# Reading a nanobody interface with a bacterial UBP-type domain

The target, a bacterial UBP-type domain-containing protein: MAQECAHLDQIRITDTDKHVCEDCVKTGSSWVHLRLCLSCGHVGCCDSSPNRHASKHFITSGHPLVRSIEAGESWVWCYVDRVVAGELAE

The starting binder, a nanobody of 125 residues: QVQLQESGGGLVQAGGSLRLSCAASGRTSSIYVMGWFRKAPGKEREFVAAIRWNYNFIYYADSVKGRFAFSRDNAKNTVYLQMNSLKPEDTAVYYCVASTHDSIRRVIRDLPDYWGQGTQVTVSS

Co-folded model of the target and the binder:
């Protein structure tokens, strides 16, 4: 019945002081929204952004979980299972 | 060495709301996961929701997503379960649980180390 995400325990980092896409700034590129990798702290741009750096980071690192760092959002996404895996409490 | 005390259960009409509370006492520094299970007559116990305390990460069972909201009191060893849009199938004894292992998957599969006494939630049609 309930099939929990297999990656729920792969969290080391839950917040960041960064407000930019780390990869976009290297090339002067723009982003729409930001995602924080919960394994290593990488901040990358969302899939609505031209470069989609958060998804690219998943592909190269295998780190499955990101959170939104947009104001008012607390959801956690799992790229492997393609589900909202949970949320972060305030 | 950990005691868990639930409160907030009761009788409510379908579509209604209840808020459960659970306070932990004793050797709470050993707790890494707190959460809720429920047991309905004739059914196996079912995971409801849990938090990984040190990461503030909450996971919900599919059956309660969007209707139940888990929260914590940062100043106390207390967790809450806000239950909205209640249905007759939510009727159960609700148990606060805690684990000394920092893994929600282990809580779901291997069951928690500590259990409260349970509080009855009854949802009438």
């Amino acid at each position: 019945m309930a099939q929990e995400c297999a990656h729920l325990d792969q969290i080391r980092i839950t917040d960041t002081d960064k407000h930019v896409c780390e990869d976009c700034v290297k090339t002067g590129s723009s982003w729409v929204h930001l995602r924080l990798c919960l394994s290593c702290g990488h901040v990358g741009c969302c899939d609505s952004s031209p470069n989609r750096h958060a998804s690219k980071h998943f592909i190269t690192s295998g780190h499955p979980l990101v959170r939104s760092i947009e104001a008012g959002e607390s959801w956690v996404w799992c790229y492997v299972d393609r589900v909202v895996a949970g949320e972060l409490a305030e | 060495q950990v005691q868990l005390q639930e409160s907030g259960g009761g009788l409510v009409q379908a579509g209604g709301s209840l808020r459960l509370s659970c306070a932990a006492s004793g050797r709470t520094s050993s707790i890494y996961v707190m959460g809720w299970f429920r047991k309905a007559p004739g059914k196996e116990r079912e995971f409801v929701a849990a938090i990984r305390w040190n990461y503030n990460f909450i996971y919900y069972a599919d059956s309660v997503k969007g209707r139940f909201a888990f929260s914590r009191d940062n100043a106390k060893n207390t967790v809450y379960l806000q239950m909205n849009s209640l249905k007759p199938e939510d009727t159960a004894v609700y148990y606060c649980v805690a684990s000394t292992h920092d893994s929600i998957r282990r809580v779901i599969r291997d069951l928690p180390d500590y259990w409260g006494q349970g509080t009855q939630v009854t949802v009438s049609s």

Residues are numbered sequentially along each chain, without an antibody numbering scheme. The nanobody's CDR2 loop lies against target Leu8, Ile11 and their neighbours, and makes backbone hydrogen bonds to Glu87 and Ala89 near the target's C-terminus. CDR3 meets the target's N-terminal stretch, including the acidic Glu4 and Asp9.

All structures and binding effects here are model predictions, and experiments might show something different. Each candidate is made from the best design so far, called the parent, and compared with it.

1. The mutation is arginine in place of Tyr55, a CDR2 residue that packs on target Ile11, Arg12 and Thr14. By the model, this candidate is less likely to bind, and the parent stays. Arg55 hydrogen-bonds to the backbone of target Ile11 but packs only on that residue. A flexible cation probably covers this patch less well than a ring, especially beside the target's positive Arg12.

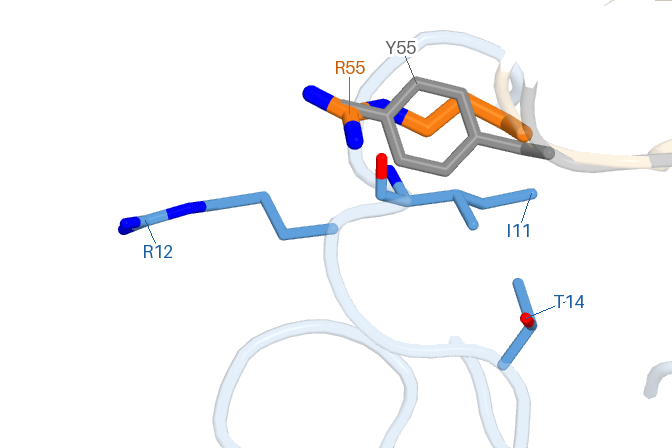
Arginine in place of Tyr55 near target Ile11, Arg12 and Thr14, with the old side chain gray, the new one orange and target residues blue. These views use one predicted model apiece and draw its polar contacts as dashes; the text counts only contacts that most of the models share.

2. This candidate has leucine in place of Arg52 in CDR2 and histidine in place of Arg105 in CDR3. Arg52 hydrogen-bonds to the backbone of target Leu8 and Asp9, while Arg105 packs on target Glu4, Ala6 and Leu8 and forms a salt bridge with Glu4. The model finds the pair more likely to bind, so it becomes the parent. Leu52 packs on target Ile11, and His105 hydrogen-bonds to target Glu4 and the backbone of Ala6 and Leu8. Added hydrophobic packing and short polar contacts may both help, but their effects are not separated.

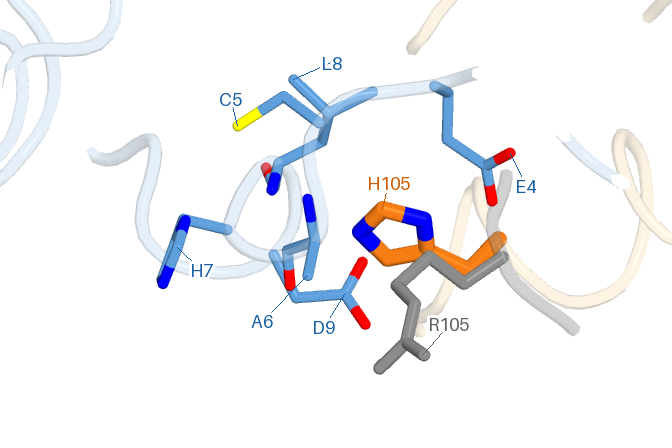
Histidine in place of Arg105, beside target Glu4 through Asp9.

3. Tryptophan goes in place of Tyr55, with CDR3 taking alanine in place of Asp102, lysine in place of Ser103 and glutamine in place of Arg109. Tyr55 lies on target Ile11 and Arg12, Asp102 only grazes target Asp9, Ser103 hydrogen-bonds to it, and Arg109 forms a salt bridge with target Glu4. The candidate is far less likely to bind, by the model, and is dropped. It has no reliable predicted placement, so lost polar contacts and added bulk are only possible explanations.

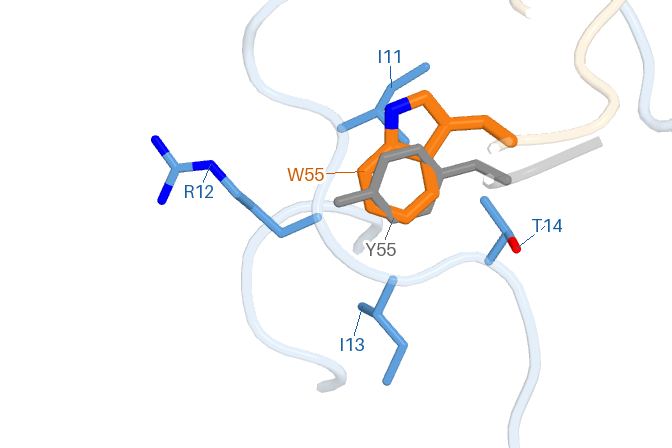
Tryptophan in place of Tyr55, with target Ile11 through Thr14.

4. Next comes tyrosine in place of Ile104, a CDR3 residue that packs on target Leu8 and hydrogen-bonds through its backbone to Asp9. Binding becomes far less likely in the model, and the parent is kept. Tyr104 still touches target Leu8 and gains a hydrogen bond to the backbone of Cys5. However, binder Ser103 loses its bond to target Asp9, and binder Leu52 leaves target Ile11. The larger ring seems to displace its neighbours.

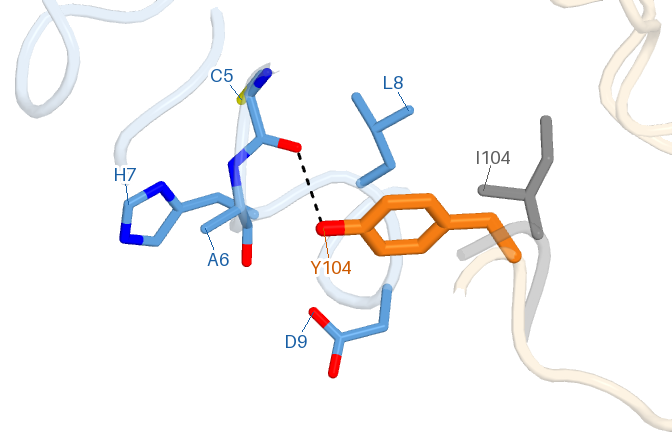
Tyrosine in place of Ile104, near target Cys5 through Asp9.

5. Here the mutation is arginine in place of Asn56, a CDR2 residue that shares a backbone hydrogen bond with target Ala89. By the model, the candidate is more likely to bind, and it becomes the parent. Arg56 keeps that bond, packs on target Leu88 and Ala89, and forms a salt bridge with target Asp15, although it also approaches the target's positive Arg67. Either the charge pair or the longer side chain's packing could contribute.

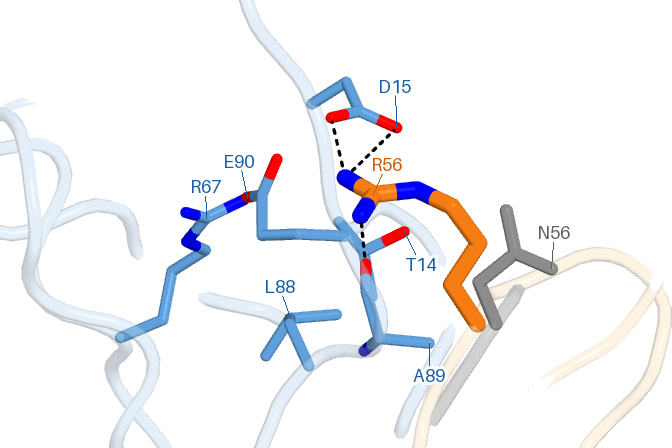
Arginine in place of Asn56, among target Asp15, Arg67, Leu88 and Ala89.

6. This candidate has asparagine in place of Arg56 and serine in place of His105. Arg56 reaches target Asp15, Leu88 and Ala89, and His105 lies along target Glu4, Ala6, Leu8 and Asp9. The model rates it far less likely to bind, so neither mutation is kept. Asn56 holds only target Ala89, while Ser105 hardly reaches the target. Undoing the previous gain presumably costs something, and serine appears too short to fill position 105.

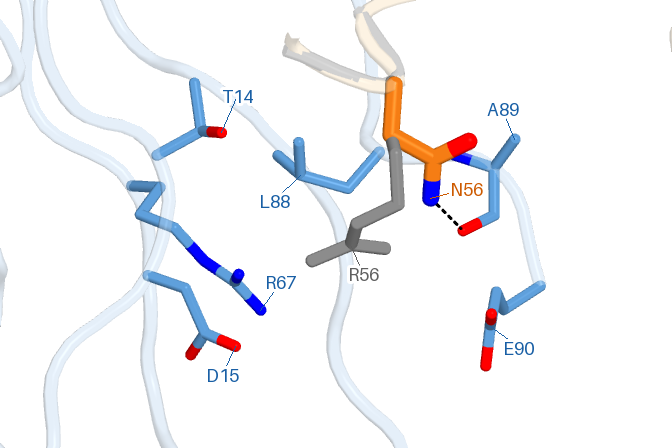
Asparagine in place of Arg56, with target Asp15, Arg67, Leu88 and Ala89.

7. The mutations are asparagine in place of both Tyr55 and Tyr59, histidine in place of Ile58, and tyrosine in place of Ile108. Tyr55 covers target Ile11 and Arg12, Ile58 pairs with the backbone of target Glu87, and Tyr59 in CDR2 and Ile108 in CDR3 both pack on target Glu4. This combination is far less likely to bind, by the model, and the parent stands. No trustworthy complex emerges. Removing two aromatic rings plausibly strips away packing surface, though no single mutation can be blamed.

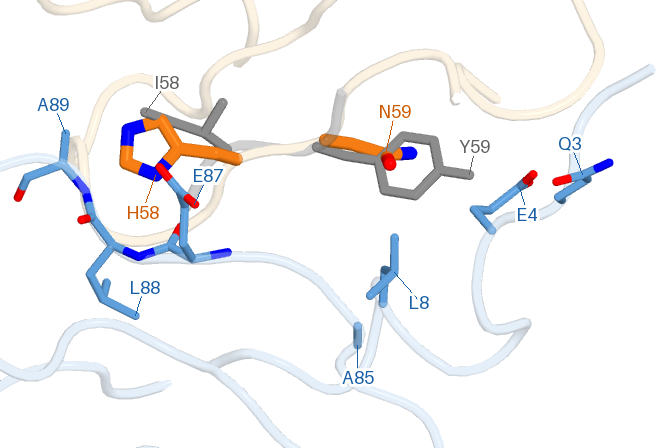
Asparagine in place of Tyr59 and histidine in place of Ile58, overlaid on the parent's pose near target Glu4, Leu8, Glu87 and Ala89.

8. This candidate carries leucine in place of Trp53, phenylalanine in place of Tyr55, glycine in place of Asp110 and glutamate in place of Leu111. Of these, only Tyr55 steadily touches the target, at Ile11, Arg12 and Thr14. In the model it is more likely to bind, and all four mutations enter the new parent. Phe55 packs along target Ile11 through Thr14 and keeps the backbone hydrogen bond to Thr14, so the hydroxyl appears dispensable. The other three still make no steady target contact but could affect loop shape, leaving the source of the gain uncertain.

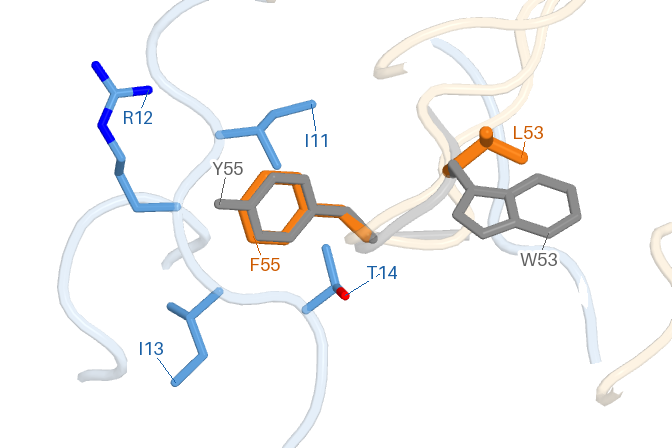
Phenylalanine in place of Tyr55 and leucine in place of Trp53, with target Ile11 through Thr14.

9. Now leucine goes in place of Arg56, the partner of target Asp15, Leu88 and Ala89. The candidate is about as likely to bind, by the model, and the parent is retained. Leu56 keeps only the packing and backbone bond with target Ala89. The salt bridge is therefore probably worth little overall, perhaps offset by repulsion from target Arg67. The contacts do not explain why leucine matches arginine when asparagine fell short.

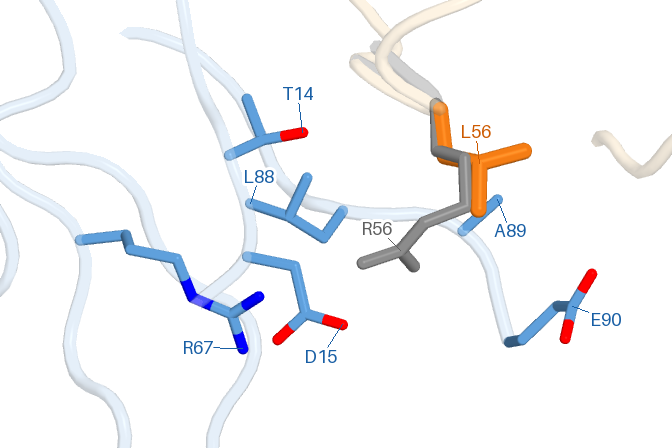
Leucine in place of Arg56, near target Asp15, Arg67, Leu88 and Ala89.

10. The mutation is histidine in place of Ile104, which in this parent packs only on target Leu8. The model makes this candidate less likely to bind, and it is set aside. His104 has no steady target contact, and binder Tyr59 loses its hold on target Glu4. Together with the tyrosine result, this suggests that an aliphatic side chain fits here better than a polar ring.

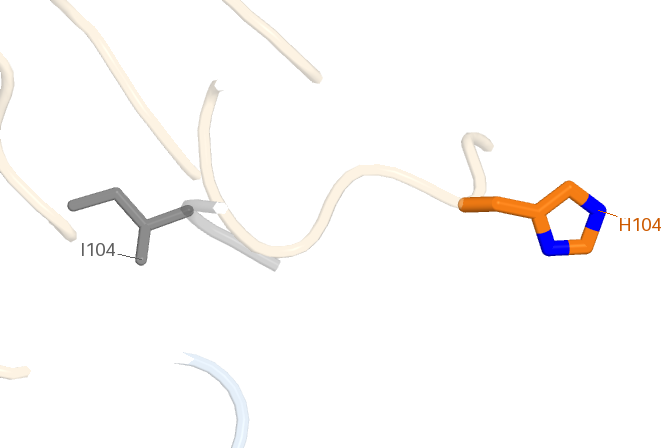
Histidine in place of Ile104, with the parent overlaid on the new pose and no target residue near enough to draw.

11. Aspartate goes in place of Tyr59, which packs on target Glu4 and hydrogen-bonds to its backbone. By the model, binding is far less likely, so tyrosine stays. Asp59 only brushes target Leu8 and Ala85, and binder His105 and Ile108 also lose target Glu4. A short acid probably cannot replace the ring's reach, and may repel the glutamate.

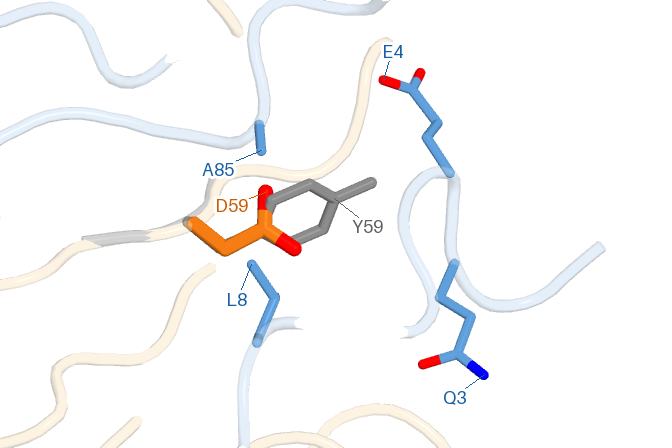
Aspartate in place of Tyr59, with target Gln3, Glu4, Leu8 and Ala85.

12. This candidate has histidine in place of Phe57 and asparagine in place of Tyr59. Phe57, in CDR2, sits among target Leu8, Ile11, Val76, Ala85 and Gly86, while Tyr59 holds target Glu4. The pair is far less likely to bind in the model and is discarded. Its position on the target cannot be predicted with confidence. A polar ring is presumably a poor match for that hydrophobic patch, but shortening residue 59 could also account for the loss.

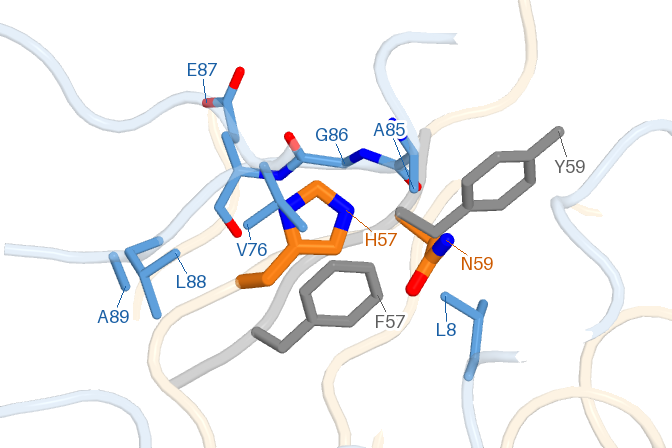
Histidine in place of Phe57 and asparagine in place of Tyr59, overlaid on the parent's pose near target Leu8, Val76 and Ala85 through Ala89.

13. Here leucine goes in place of Phe57, on that same hydrophobic patch, and asparagine in place of Arg56, which reaches target Asp15, Leu88 and Ala89. The model judges the candidate far less likely to bind, and the parent remains. Leu57 packs only on target Leu8 and Leu88, Asn56 keeps only target Ala89, and binder Phe55 loses its bond to target Thr14. Position 57 may need the breadth of a ring as well as hydrophobicity, although Asn56 probably shares the cost.

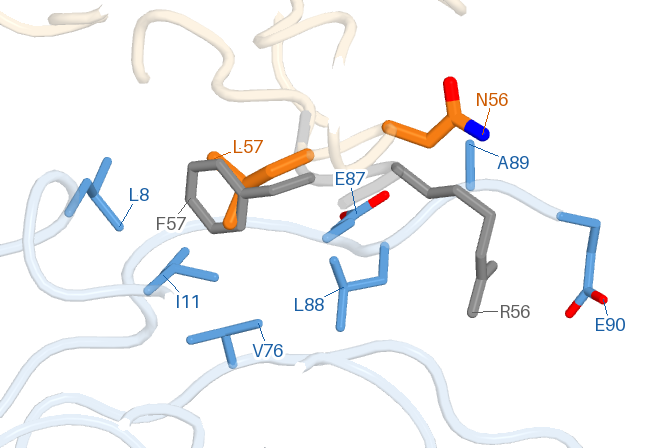
Leucine in place of Phe57 and asparagine in place of Arg56, with target Leu8, Ile11, Val76, Leu88 and Ala89.

14. The mutation is methionine in place of Ile108, which packs on target Glu4. This candidate is less likely to bind, by the model, and is not kept. Met108 makes only glancing contact with target Glu4 and Leu8, and binder Tyr59 and His105 lose their hydrogen bonds to that glutamate. The branched, stiffer isoleucine may help hold this cluster together.

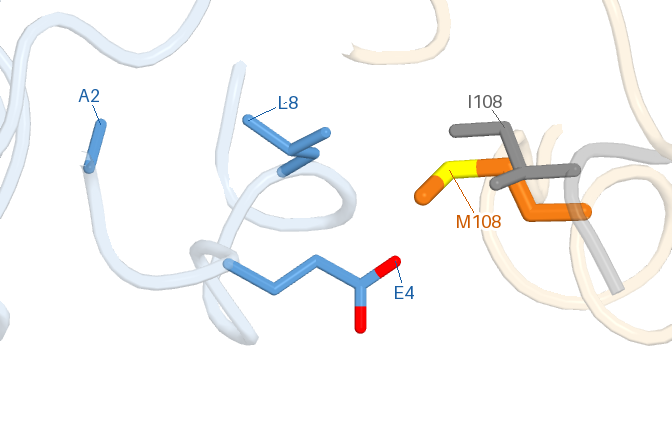
Methionine in place of Ile108, near target Ala2, Glu4 and Leu8.

15. Arginine goes in place of His105, which packs on target Glu4, Ala6 and Leu8 and hydrogen-bonds to Glu4 and the Leu8 backbone. By the model, the candidate is neither clearly more nor clearly less likely to bind, so histidine stays. Arg105 covers similar ground and forms a salt bridge with target Glu4. Either side chain seems adequate, which hints that the gain in candidate 2 owed more to Leu52, though the surrounding sequence has since changed.

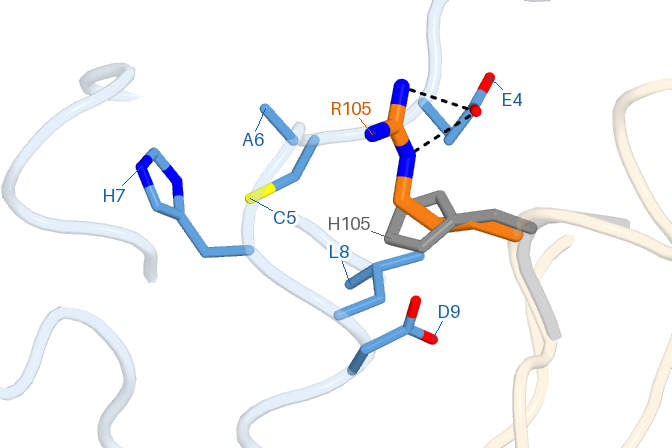
Arginine in place of His105, along target Glu4 through Asp9.

16. This candidate has tyrosine in place of Phe55, asparagine in place of Arg56, arginine in place of Thr100 and leucine in place of His105. Phe55 covers target Ile11 through Thr14, Arg56 reaches target Asp15, Leu88 and Ala89, and His105 bonds to target Glu4 and Leu8. Thr100, in CDR3, has no steady target contact. The model finds the candidate less likely to bind, and the parent is kept. Tyr55 reproduces phenylalanine's contacts, and Arg100 stays clear of the target. Asn56 holds only target Ala89, and Leu105 packs nearby but loses target Glu4, making these two the likelier causes.

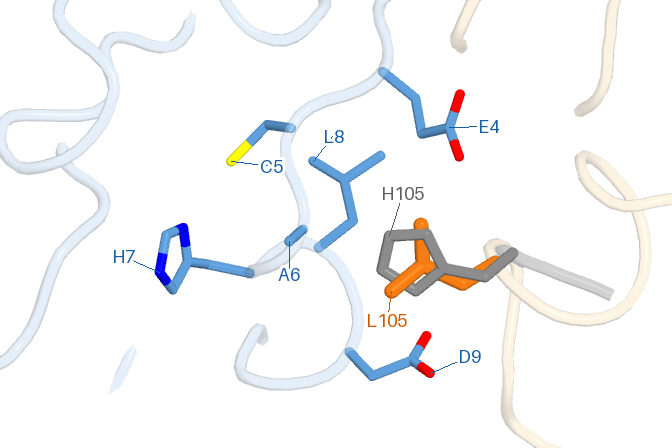
Leucine in place of His105, beside target Glu4 through Asp9.

The best design overall is candidate 8: QVQLQESGGGLVQAGGSLRLSCAASGRTSSIYVMGWFRKAPGKEREFVAAILLNFRFIYYADSVKGRFAFSRDNAKNTVYLQMNSLKPEDTAVYYCVASTHDSIHRVIRGEPDYWGQGTQVTVSS

It differs from the start by Leu52, Leu53, Phe55, Arg56, His105, Gly110 and Glu111. By the model, it is far more likely to bind than the starting nanobody, and its interface is predicted with confidence.

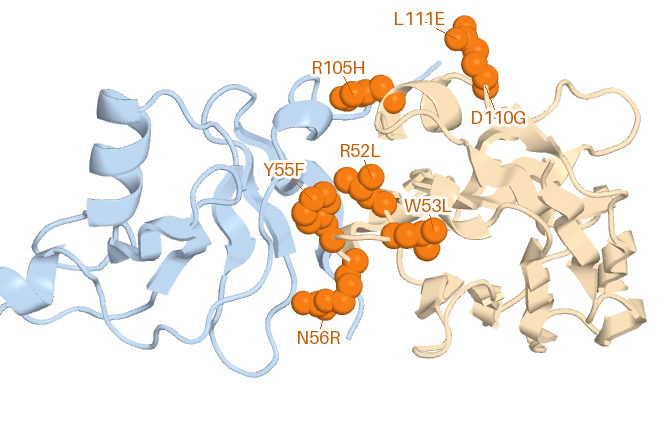
The final complex, with the target pale blue, the binder pale orange and the side chains that differ from the start as orange spheres.

For this target, the predictions favor an aromatic CDR2. Binder Phe57 covers the hydrophobic patch around target Leu8, Ile11 and Val76, phenylalanine or tyrosine at 55 lies along target Ile11 through Thr14, and Tyr59 reaches target Glu4. Binder positions 56 and 58 make backbone bonds to target Ala89 and Glu87, with arginine or leucine favored over asparagine at 56.

In CDR3, the predictions favor isoleucine at 104 against target Leu8 and at 108 against target Glu4, and histidine or arginine at 105 as a polar partner for Glu4. Binder Ser103 and Arg109 pair with target Asp9 and Glu4, though neither is tested alone. The changes to avoid are arginine at 55, a polar ring at 104, methionine at 108 and a short acid at 59. Replacing Phe57 or shrinking residue 105 also looks risky, although that evidence comes from combined mutations.